# Side-chain replacements in an antibody Fv against a bacterial CoA-binding domain-containing protein

The target, a bacterial CoA-binding domain-containing protein: MSSDENIRSILQETKTIAVVGISHKPQRASHQVAKFLMEKGYTVIPVNPKYKEVLGETCYATLEDIPVAVDMVDCFRRSETIVPIAESAIKIGAKSLWMQLGVINEEAAAMAEAAGLKVVMDRCPKMEYFILKIER

The starting Fv, with each chain numbered sequentially: VH: EVQLVESGGGLVQPGGSLRLSCAASGFRFLYYGYHWVRQAPGKGLEWVASINVLFDIKYYADSVKGRFTISADTSKNTAYLQMNSLRAEDTAVYYCARAKITYPESVYFEYWGQGTLVTVSS VL: DIQMTQSPSSLSASVGDRVTITCRASQSIDSELAWYQQKPGKAPKLLIYSTSILQSGVPSRFSGSRSGTDFTLTISSLQPEDFATYYCQQEGDSDDLQITFGQGTKVEIK

The two are predicted to dock like this:
């Protein structure tokens, strides 16, 4: 299965996405990616201890605080900080771990994959949605 | 081979308009941000405008806000700078540069075009 | 706005000299810094990004460092091809995209 087929599978089967490191500022990529995913019909759950609400949704301090199942954990955090996020994604039973453009952590990827999660590194869901012509 | 080719510069009177183009080739256009940096004769570098094409997020230096508009056409792999209400102090070589779209948002210019001269004079 | 002040504005040096150029922020910033070389009639060329990381193909005689609000470009042993003007550039911070250049430092060979 090609990398494109793996990414397509993730984007087509995902329903609920936790966006870790989301900003409330509209000029930030994390805000715009979350907004795009909402517009495409994904359930988006903001995660950032700095905020109580983002894009009209309750913003949780941690992944563990989320009261519903999460399919994808989408990381807008520096590469060196991803291992704890991967640990939390595994703990809450997420199906995939997605690291944004410029975010690469091989240890986190290996850990998540060993636990059965699908992993994407150094990609943007919005970019892949257009490139792969995703339909939902 | 990565290439950025600017065009559209020339002589224009104050109050006039020009549209600069930055044609990109040798890489995936959507993966990068595009930036205009200008240099007046004998002077230093001044950032002018930036676009994150993927999100249509645009930034402008205070000196050009309201007069200049940055845009991109992904079907043509080209970024544009529409310059209106031009002033003598806008006279410069205008460079197009690219930077990776990355998290965190941090901008440094890996590749530059050759520049195109804009002269604003009566 | 945060100002980036380069010093010196110009210098003359001989081949083999150690050259140091400083870029000072007007206040504390959490931004990284890029350095560019520009030769007459040419576009700028990236030397260093993220304060201290050499761009691919740049000779190891170039290095970058930071101490507080002072960012430094060092050329350990000046070569004839290093005669140029050098610019620093603030890469932006986590809260706002602020792209500013220093005013430049002209390095002339004696």
């Amino acid at each position: 299965m090609s990398s494109d087929e793996n990414i397509r599978s993730i984007l087509q089967e995902t329903k609920t996405i936790a966006v870790v490191g989301i900003s409330h500022k509209p000029q930030r990529a994390s805000h715009q990616v979350a907004k795009f995913l909402m517009e495409k019909g994904y359930t988006v759950i903001p995660v950032n201890p700095k905020y109580k609400e983002v894009l009209g949704e309750t913003c949780y301090a941690t992944l563990e605080d989320i009261p519903v199942a999460v399919d994808m954990v989408d990381c807008f955090r520096r590469s060196e900080t991803i291992v704890p996020i991967a640990e939390s994604a595994i703990k809450i039973g997420a199906k995939s771990l997605w690291m944004q453009l410029g975010v690469i952590n091989e240890e986190a990827a290996a850990m998540a994959e060993a636990a059965g999660l699908k992993v994407v590194m150094d990609r943007c869901p919005k970019m892949e949605y257009f490139i792969l012509k995703i339909e939902r | 081979e990565v290439q950025l080719v600017e065009s559209g510069g020339g002589l224009v009177q104050p109050g006039g308009s020009l549209r600069l183009s930055c044609a990109a080739s040798g890489f995936r256009f959507l993966y990068y941000g595009y930036h205009w940096v200008r240099q007046a004769p004998g002077k230093g570098l001044e950032w002018v405008a930036s676009i994150n094409v993927l999100f249509d997020i645009k930034y402008y230096a205070d000196s050009v806000k309201g007069r200049f508009t940055i845009s991109a056409d992904t079907s043509k792999n080209t970024a544009y700078l529409q310059m209106n209400s031009l002033r003598a102090e806008d006279t410069a070589v205008y460079y197009c540069a690219r930077a990776k779209i990355t998290y965190p948002e941090s901008v440094y210019f890996e590749y530059w075009g050759q520049g195109t001269l804009v002269t604003v004079s009566s | 706005d945060i100002q980036m002040t380069q010093s010196p504005s110009s210098l003359s040096a001989s081949v083999g000299d150690r050259v140091t150029i400083t870029c000072r922020a007007s206040q504390s910033i959490d931004s990284e810094l890029a350095w560019y070389q520009q030769k007459p009639g040419k576009a700028p060329k990236l030397l260093i990004y993220s304060t201290s990381i050499l761009q691919s193909g740049v000779p190891s005689r170039f290095s970058g460092s930071r101490s507080g609000t002072d960012f430094t470009l060092t050329i350990s042993s000046l070569q004839p091809e290093d005669f140029a003007t050098y610019y620093c550039q603030q890469e932006g911070d986590s809260d706002d995209l602020q792209i500013t250049f220093g005013q430049g430092t002209k390095v002339e060979i004696k």

Structures and binding changes alike come from a model's assessment of each variant's predicted interface, not from measurement.

## Step 1. Heavy-chain Leu54→Phe + Pro104→Phe

In the starting design, our first baseline, heavy-chain Leu54 of CDR-H2 rests against target Lys126 and Met127 in a helix and makes a backbone hydrogen bond with the lysine. Heavy-chain Pro104 of CDR-H3 touches Arg78 in a target loop.

Predicted binding is reduced. Phe54 adds target Phe130 but loses the hydrogen bond, Phe104 adds target Arg77 and Val103, and the Fv moves. The rings may be too bulky for the original fit, though their effects cannot be separated here.

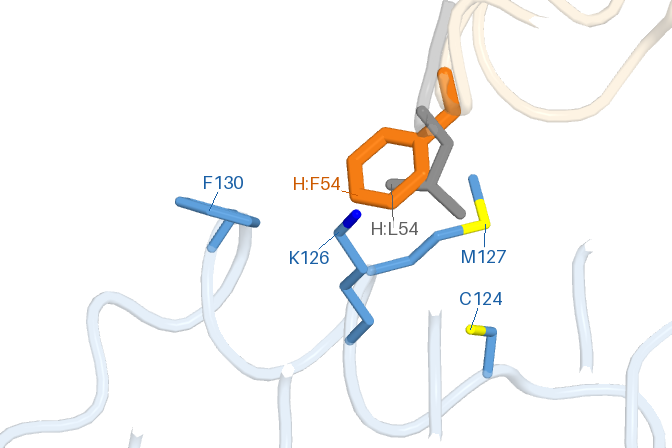
Heavy-chain Leu54→Phe near target Lys126, Met127 and Phe130, with the old side chain gray, the new one orange and target residues blue. In every panel, a dashed line is a polar contact in that particular model; only those that persist from model to model count as bonds in the text.

## Step 2. Heavy-chain Pro104→Phe

Heavy-chain Pro104, next to target Arg78, is now replaced alone.

This reduces predicted binding. Phe104 reaches target Val103, but the Fv settles differently: heavy-chain Tyr103 and Tyr59 lose hydrogen bonds to the backbone of target Leu101 and Gln27, respectively. In this setting, the ring seems to gain contact at the expense of other residues.

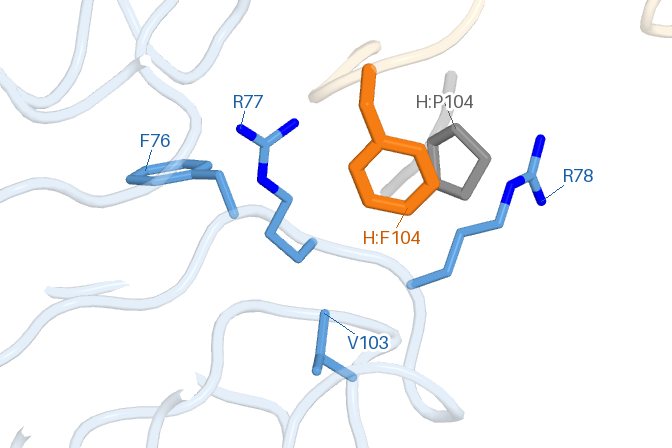
Heavy-chain Pro104→Phe beside target Phe76, Arg77, Arg78 and Val103.

## Step 3. Heavy-chain Tyr103→Trp

Heavy-chain Tyr103 of CDR-H3 lies against target Phe76, Arg77 and Val103. It hydrogen-bonds to the backbone of target Phe76, and its own backbone pairs with that of target Leu101.

With tryptophan, predicted binding is reduced. All these interactions persist, so the contacts do not explain the decline.

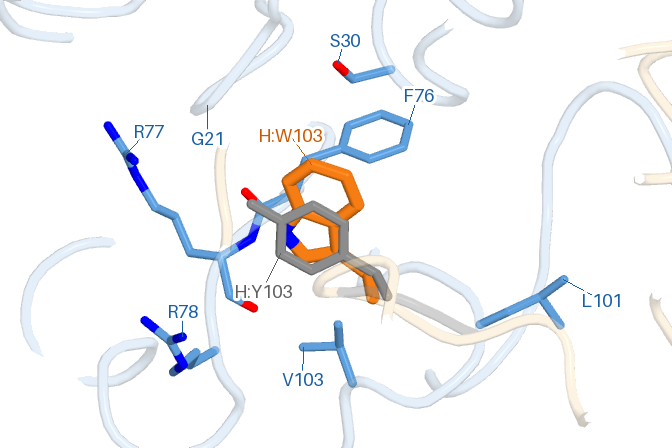
Heavy-chain Tyr103→Trp among target Phe76, Arg77, Leu101 and Val103.

## Step 4. Heavy-chain Tyr31→Arg + Ile57→Leu

Heavy-chain Tyr31 of CDR-H1 covers target Met127 and Ile131, while heavy-chain Ile57 of CDR-H2 meets target Gln27 and Gln32.

Predicted binding is improved, and this pair enters the baseline. Leu57 keeps both glutamine contacts, whereas Arg31 sits near target Arg123, normally an unfavorable meeting of like charges. The benefit may arise in CDR-H3, where heavy-chain Thr102 gains target Gly102, and heavy-chain Tyr103 trades target Arg77 and the Phe76 hydrogen bond for target Ala29 and Gln100. Neither replacement can be credited alone.

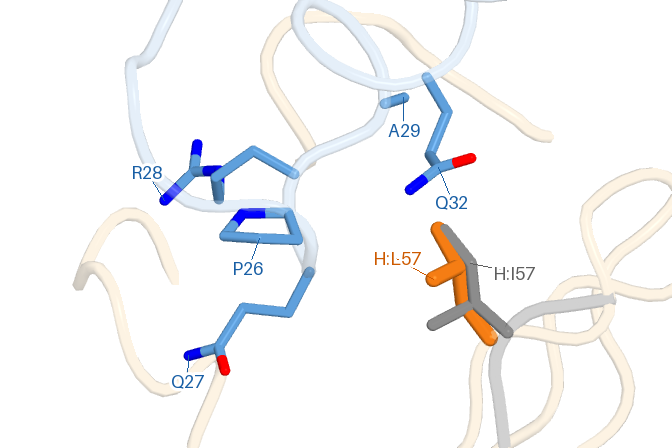
Heavy-chain Ile57→Leu near target Gln27 and Gln32.

## Step 5. Heavy-chain Pro104→Val + light-chain Ser31→Asn

Heavy-chain Pro104 now leans on target Phe76 and Arg77. Light-chain Ser31 of CDR-L1 has no persistent partner on the target.

The pair reduces predicted binding. Val104 adds target Arg78 and Val103, while Asn31 stays clear of the interface. Elsewhere, heavy-chain Thr102 leaves target Gly102, heavy-chain Leu57 leaves target Gln32, and heavy-chain Glu105 loses its hydrogen bond to the backbone of target Ala29. These losses may outweigh the local gain.

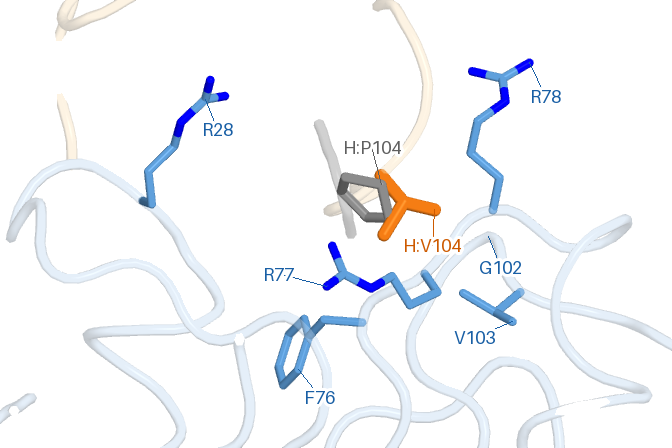
Heavy-chain Pro104→Val beside target Phe76, Arg77, Arg78 and Val103.

## Step 6. Light-chain Asp95→Ser

Light-chain Asp95 of CDR-L3 forms salt bridges with target Lys25 and Arg28, plus a backbone hydrogen bond with target Gln27.

Predicted binding is essentially unchanged, and the aspartate stays. Ser95 merely touches target Pro26. The lost salt bridges apparently contribute little, perhaps because water competes well for charges on this loop.

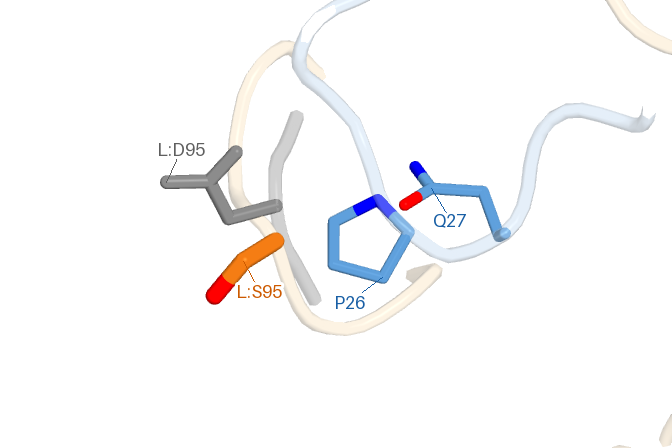
Light-chain Asp95→Ser near target Pro26 and Gln27, with the old binder overlaid on the new pose.

## Step 7. Heavy-chain Tyr103→Arg

In the baseline, heavy-chain Tyr103 nestles among target Ala29, Phe76, Gln100, Leu101 and Cys124, retaining its backbone bond to Leu101.

Here predicted binding is reduced. Arg103 finds no lasting contact, and the Fv changes position. A flexible, charged side chain is probably a poor substitute for a ring in this largely nonpolar site.

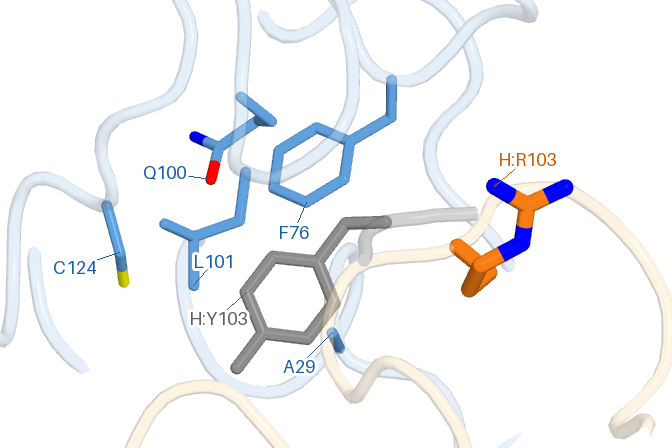
Heavy-chain Tyr103→Arg with target Ala29, Phe76, Gln100, Leu101 and Cys124.

## Step 8. Heavy-chain Arg28→Thr + Pro104→Phe

Heavy-chain Arg28 of CDR-H1 only grazes target Ile131, and heavy-chain Pro104 contacts target Phe76 and Arg77.

Together the replacements improve predicted binding, and both join the baseline. Phe104 extends to target Arg78 and Val103, making a backbone hydrogen bond with Arg78. Heavy-chain Thr28, Leu30 and Arg31 gather around target Ile131, and Arg31 forms a salt bridge with target Glu128. Heavy-chain Leu57, however, draws away from target Gln27 and Gln32.

Because Phe104 alone lowered predicted binding in step 2, either Thr28 supplies the benefit or the ring's value depends on the surrounding replacements.

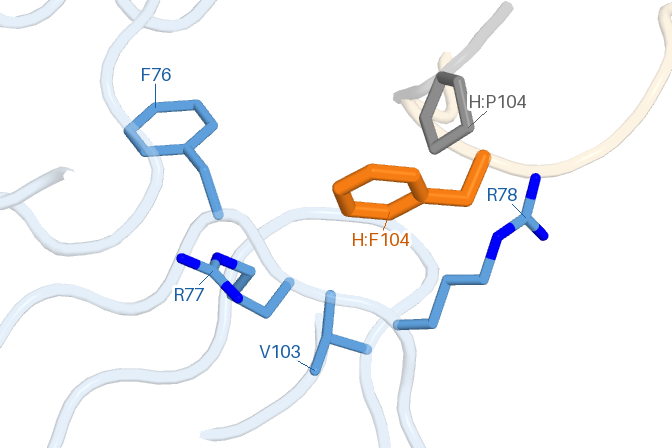
Heavy-chain Pro104→Phe near target Phe76, Arg77, Arg78 and Val103, with the old binder overlaid on the new pose.

## Step 9. Heavy-chain Lys100→Gly

Heavy-chain Lys100 of CDR-H3 makes a salt bridge with target Asp122.

Removing the side chain leaves predicted binding about unchanged, so the baseline stands. Gly100 has no stable contact, but the Fv repositions and heavy-chain Arg31 switches from target Glu128 to Asp122. That exchange may compensate for the missing lysine.

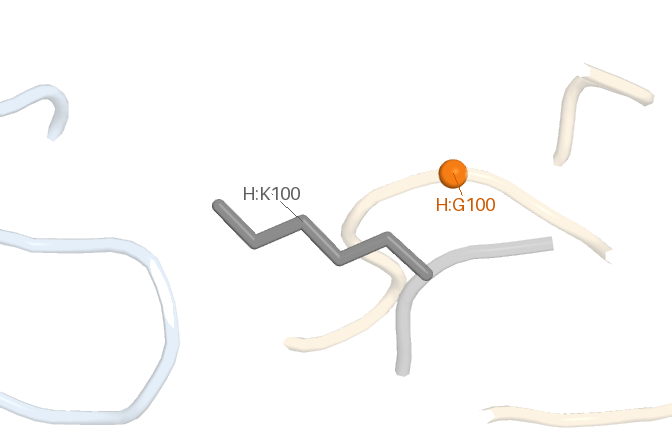
Heavy-chain Lys100→Gly, with the old binder overlaid on the new pose and no target residue close enough to draw.

## Step 10. Heavy-chain Leu30→Phe + Tyr103→Phe

Heavy-chain Leu30 of CDR-H1 touches target Ile131. Heavy-chain Tyr103 contacts target Ala29, Phe76, Gln100 and Leu101, with its backbone bonded to the last.

Predicted binding is sharply reduced. Phe30 spreads onto target Met127 and Phe130, while heavy-chain Thr28 loses target Ile131. Phe103 keeps the ring contacts but not the backbone bond, and heavy-chain Phe104 loses its bond to target Arg78. Poorer alignment of CDR-H3 is a plausible cause, and either replacement could be responsible.

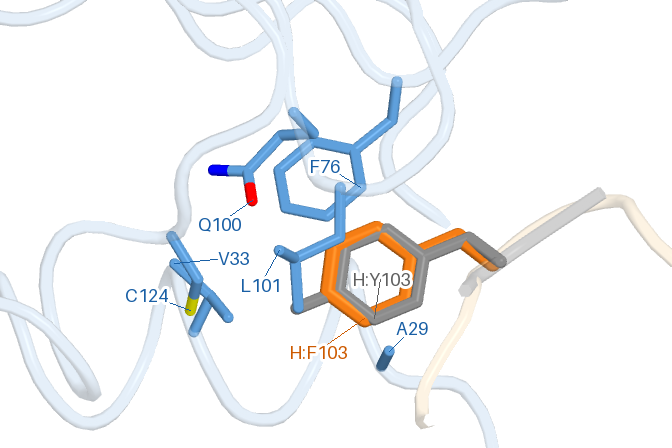
Heavy-chain Tyr103→Phe among target Ala29, Phe76, Gln100 and Leu101.

## Step 11. Heavy-chain Leu57→Phe

Heavy-chain Leu57 now makes only glancing contact with target Gln27 and Gln32.

Predicted binding is improved, making the Phe57 variant the baseline. The ring lies against both glutamines and target Arg28, while heavy-chain Ile101 gains target Met127. Phenylalanine probably spans a gap that leucine leaves open, offering a flat face to these long polar side chains.

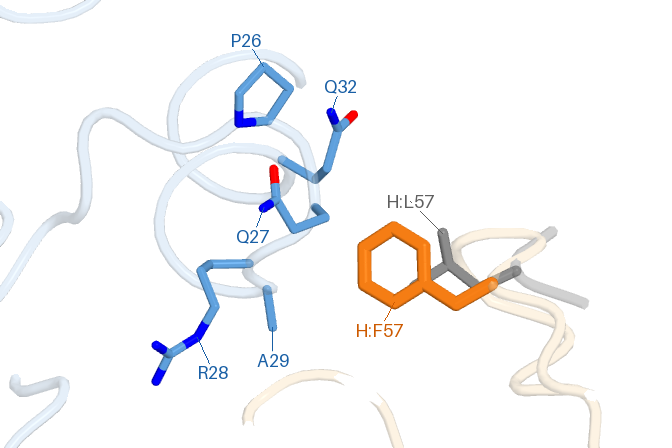
Heavy-chain Leu57→Phe beside target Gln27, Arg28 and Gln32.

## Step 12. Heavy-chain Tyr103→Gly + Val107→Thr

Heavy-chain Tyr103 occupies its site between target Ala29, Phe76, Gln100 and Leu101. Heavy-chain Val107, farther along CDR-H3, has no regular target contact.

The result is a large reduction in predicted binding. Gly103 makes only a backbone hydrogen bond with target Ser30, and Thr107 brushes target Arg28. The Fv shifts, and heavy-chain Thr28 and Arg31 leave target Ile131. Loss of the anchoring ring is the likelier cause.

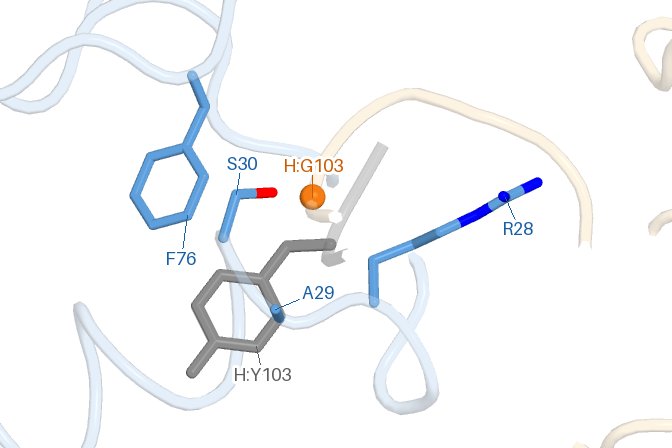
Heavy-chain Tyr103→Gly near target Ala29, Ser30 and Phe76, with the old binder overlaid on the new pose.

## Step 13. Heavy-chain Val107→Thr

Heavy-chain Val107, which does not engage the target, is replaced by itself.

Predicted binding is practically unchanged, and valine is retained. Thr107 also stays off the target, although heavy-chain Ile101 loses target Met127. This tolerance points to Gly103 as the main source of the decline in step 12.

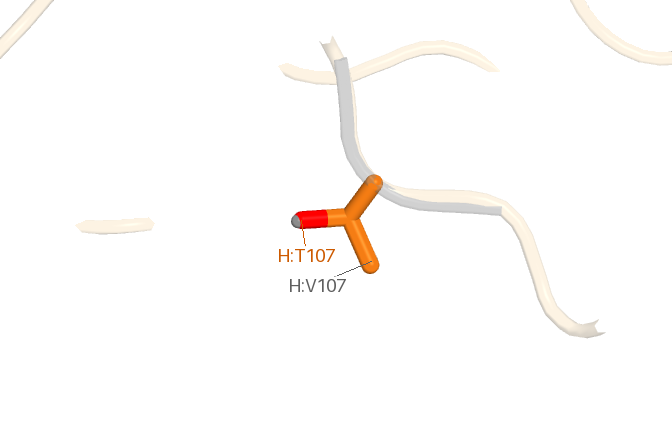
Heavy-chain Val107→Thr, with no target residue close enough to draw.

## Step 14. Heavy-chain Val53→Ala + Leu54→Phe

In CDR-H2, heavy-chain Val53 has no consistent target partner. Its neighbor Leu54 contacts target Lys126 and Met127 and keeps the backbone bond to Lys126.

This combination greatly reduces predicted binding. Ala53 remains out of contact, and Phe54 again gains target Phe130 while losing the hydrogen bond. Heavy-chain Arg31 and Ile101 both leave target Met127, and heavy-chain Phe55 leaves target Gln32. The ring may crowd the helix, and the smaller alanine may weaken the loop's internal support.

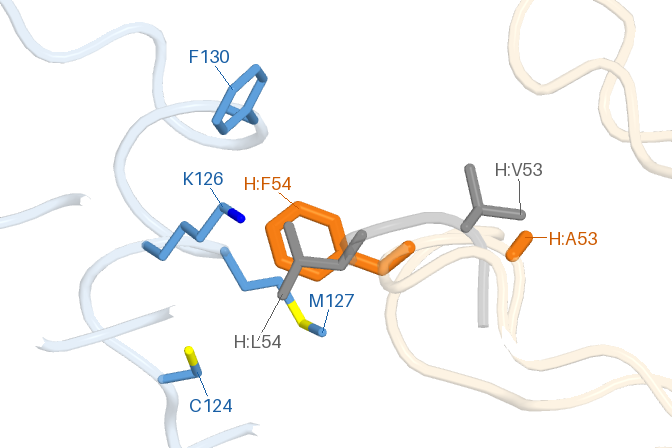
Heavy-chain Val53→Ala + Leu54→Phe near target Lys126, Met127 and Phe130.

## Step 15. Heavy-chain Phe57→Tyr

Heavy-chain Phe57 lies across target Gln27, Arg28 and Gln32.

Adding a hydroxyl reduces predicted binding. Tyr57 hydrogen-bonds to the backbone of target Gln27 but gives up the ring's packing, and heavy-chain Leu54 loses its bond to target Lys126. Satisfying the hydroxyl may pull the ring out of a better position.

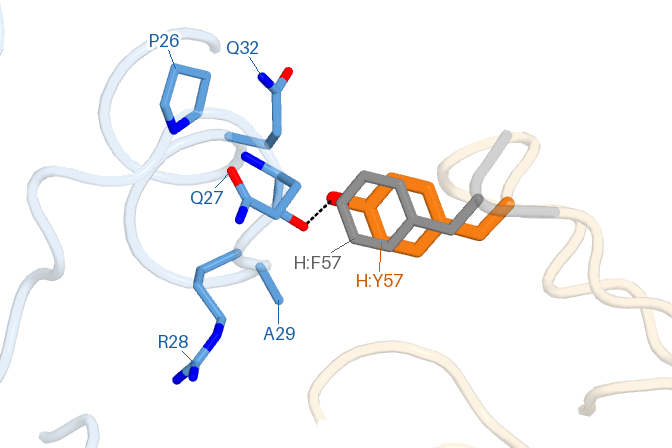
Heavy-chain Phe57→Tyr beside target Gln27, Arg28 and Gln32.

## Step 16. Heavy-chain Ile101→Leu

Heavy-chain Ile101 of CDR-H3 bridges target Leu101 and Met127.

Predicted binding is largely unchanged, so isoleucine remains. The new leucine touches only target Met127, suggesting that a similar nonpolar side chain suffices here regardless of its branching.

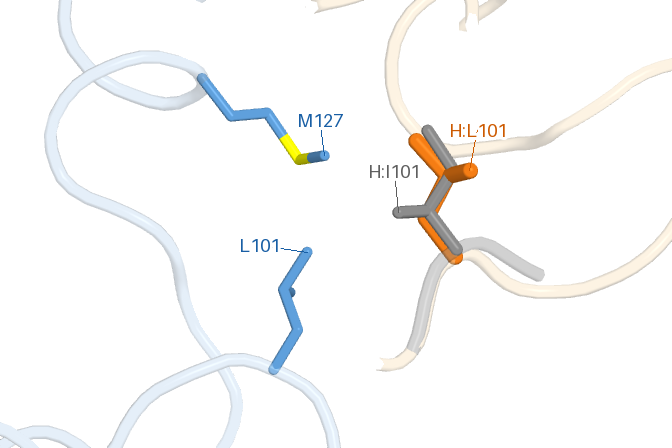
Heavy-chain Ile101→Leu near target Leu101 and Met127.

## Step 17. Heavy-chain Leu54→Phe + light-chain Asp96→Thr

Heavy-chain Leu54 holds its contacts with target Lys126 and Met127, including the backbone bond. Light-chain Asp96 of CDR-L3 has no sustained contact with the target.

Predicted binding is reduced. Thr96 makes no contact either, and Phe54 once more trades the hydrogen bond for target Phe130. Despite some gains in CDR-H3, heavy-chain Phe55 loses target Gln32 and Lys126, and heavy-chain Phe57 loses target Gln27. Phe54 is never tested alone, but its recurring pattern suggests that it unsettles CDR-H2.

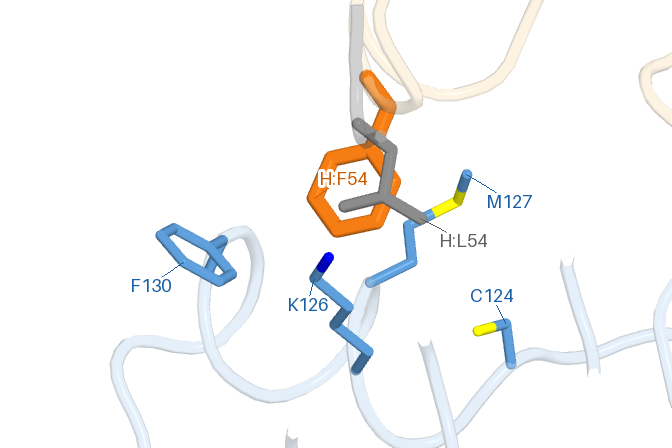
Heavy-chain Leu54→Phe beside target Lys126, Met127 and Phe130.

## What the predictions favor

The best design is the baseline from step 11: VH: EVQLVESGGGLVQPGGSLRLSCAASGFTFLRYGYHWVRQAPGKGLEWVASINVLFDFKYYADSVKGRFTISADTSKNTAYLQMNSLRAEDTAVYYCARAKITYFESVYFEYWGQGTLVTVSS VL: DIQMTQSPSSLSASVGDRVTITCRASQSIDSELAWYQQKPGKAPKLLIYSTSILQSGVPSRFSGSRSGTDFTLTISSLQPEDFATYYCQQEGDSDDLQITFGQGTKVEIK

It differs from the start by heavy-chain Arg28→Thr + Tyr31→Arg + Ile57→Phe + Pro104→Phe. Its predicted binding is greatly improved, and its interface is modelled with confidence.

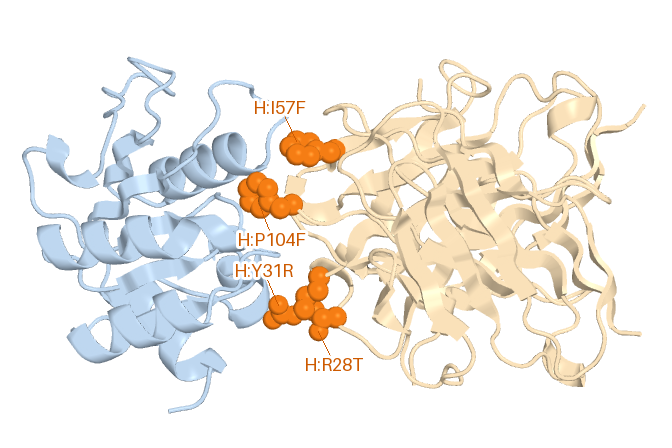
The whole final complex, with the target pale blue, the binder pale orange and side chains that differ from the start as orange spheres.

In CDR-H3, the predictions favor tyrosine at heavy-chain 103, set among target Ala29, Phe76, Gln100 and Leu101 and backbone-bonded to Leu101. Every variant that replaces it fares worse. Heavy-chain Phe104 covers the target loop from Phe76 to Arg78, but is favored only alongside other replacements. Heavy-chain 101 accepts either isoleucine or leucine.

In CDR-H2, they favor phenylalanine over leucine or tyrosine at heavy-chain 57, facing target Gln27, Arg28 and Gln32. Heavy-chain Phe55, never varied, adds contact with target Ala29, Val33 and Lys126. Leucine appears to suit heavy-chain 54, preserving the backbone bond to target Lys126. In CDR-H1, the favored combination is heavy-chain Thr28, Leu30 and Arg31 around target Ile131, with the arginine pairing with target Glu128.

The salt bridges of light-chain Asp95 and heavy-chain Lys100 each appear dispensable. What the predictions discourage is emptying the Tyr103 site, or adding bulk and polar groups whose new contacts come at the cost of existing packing and backbone hydrogen bonds.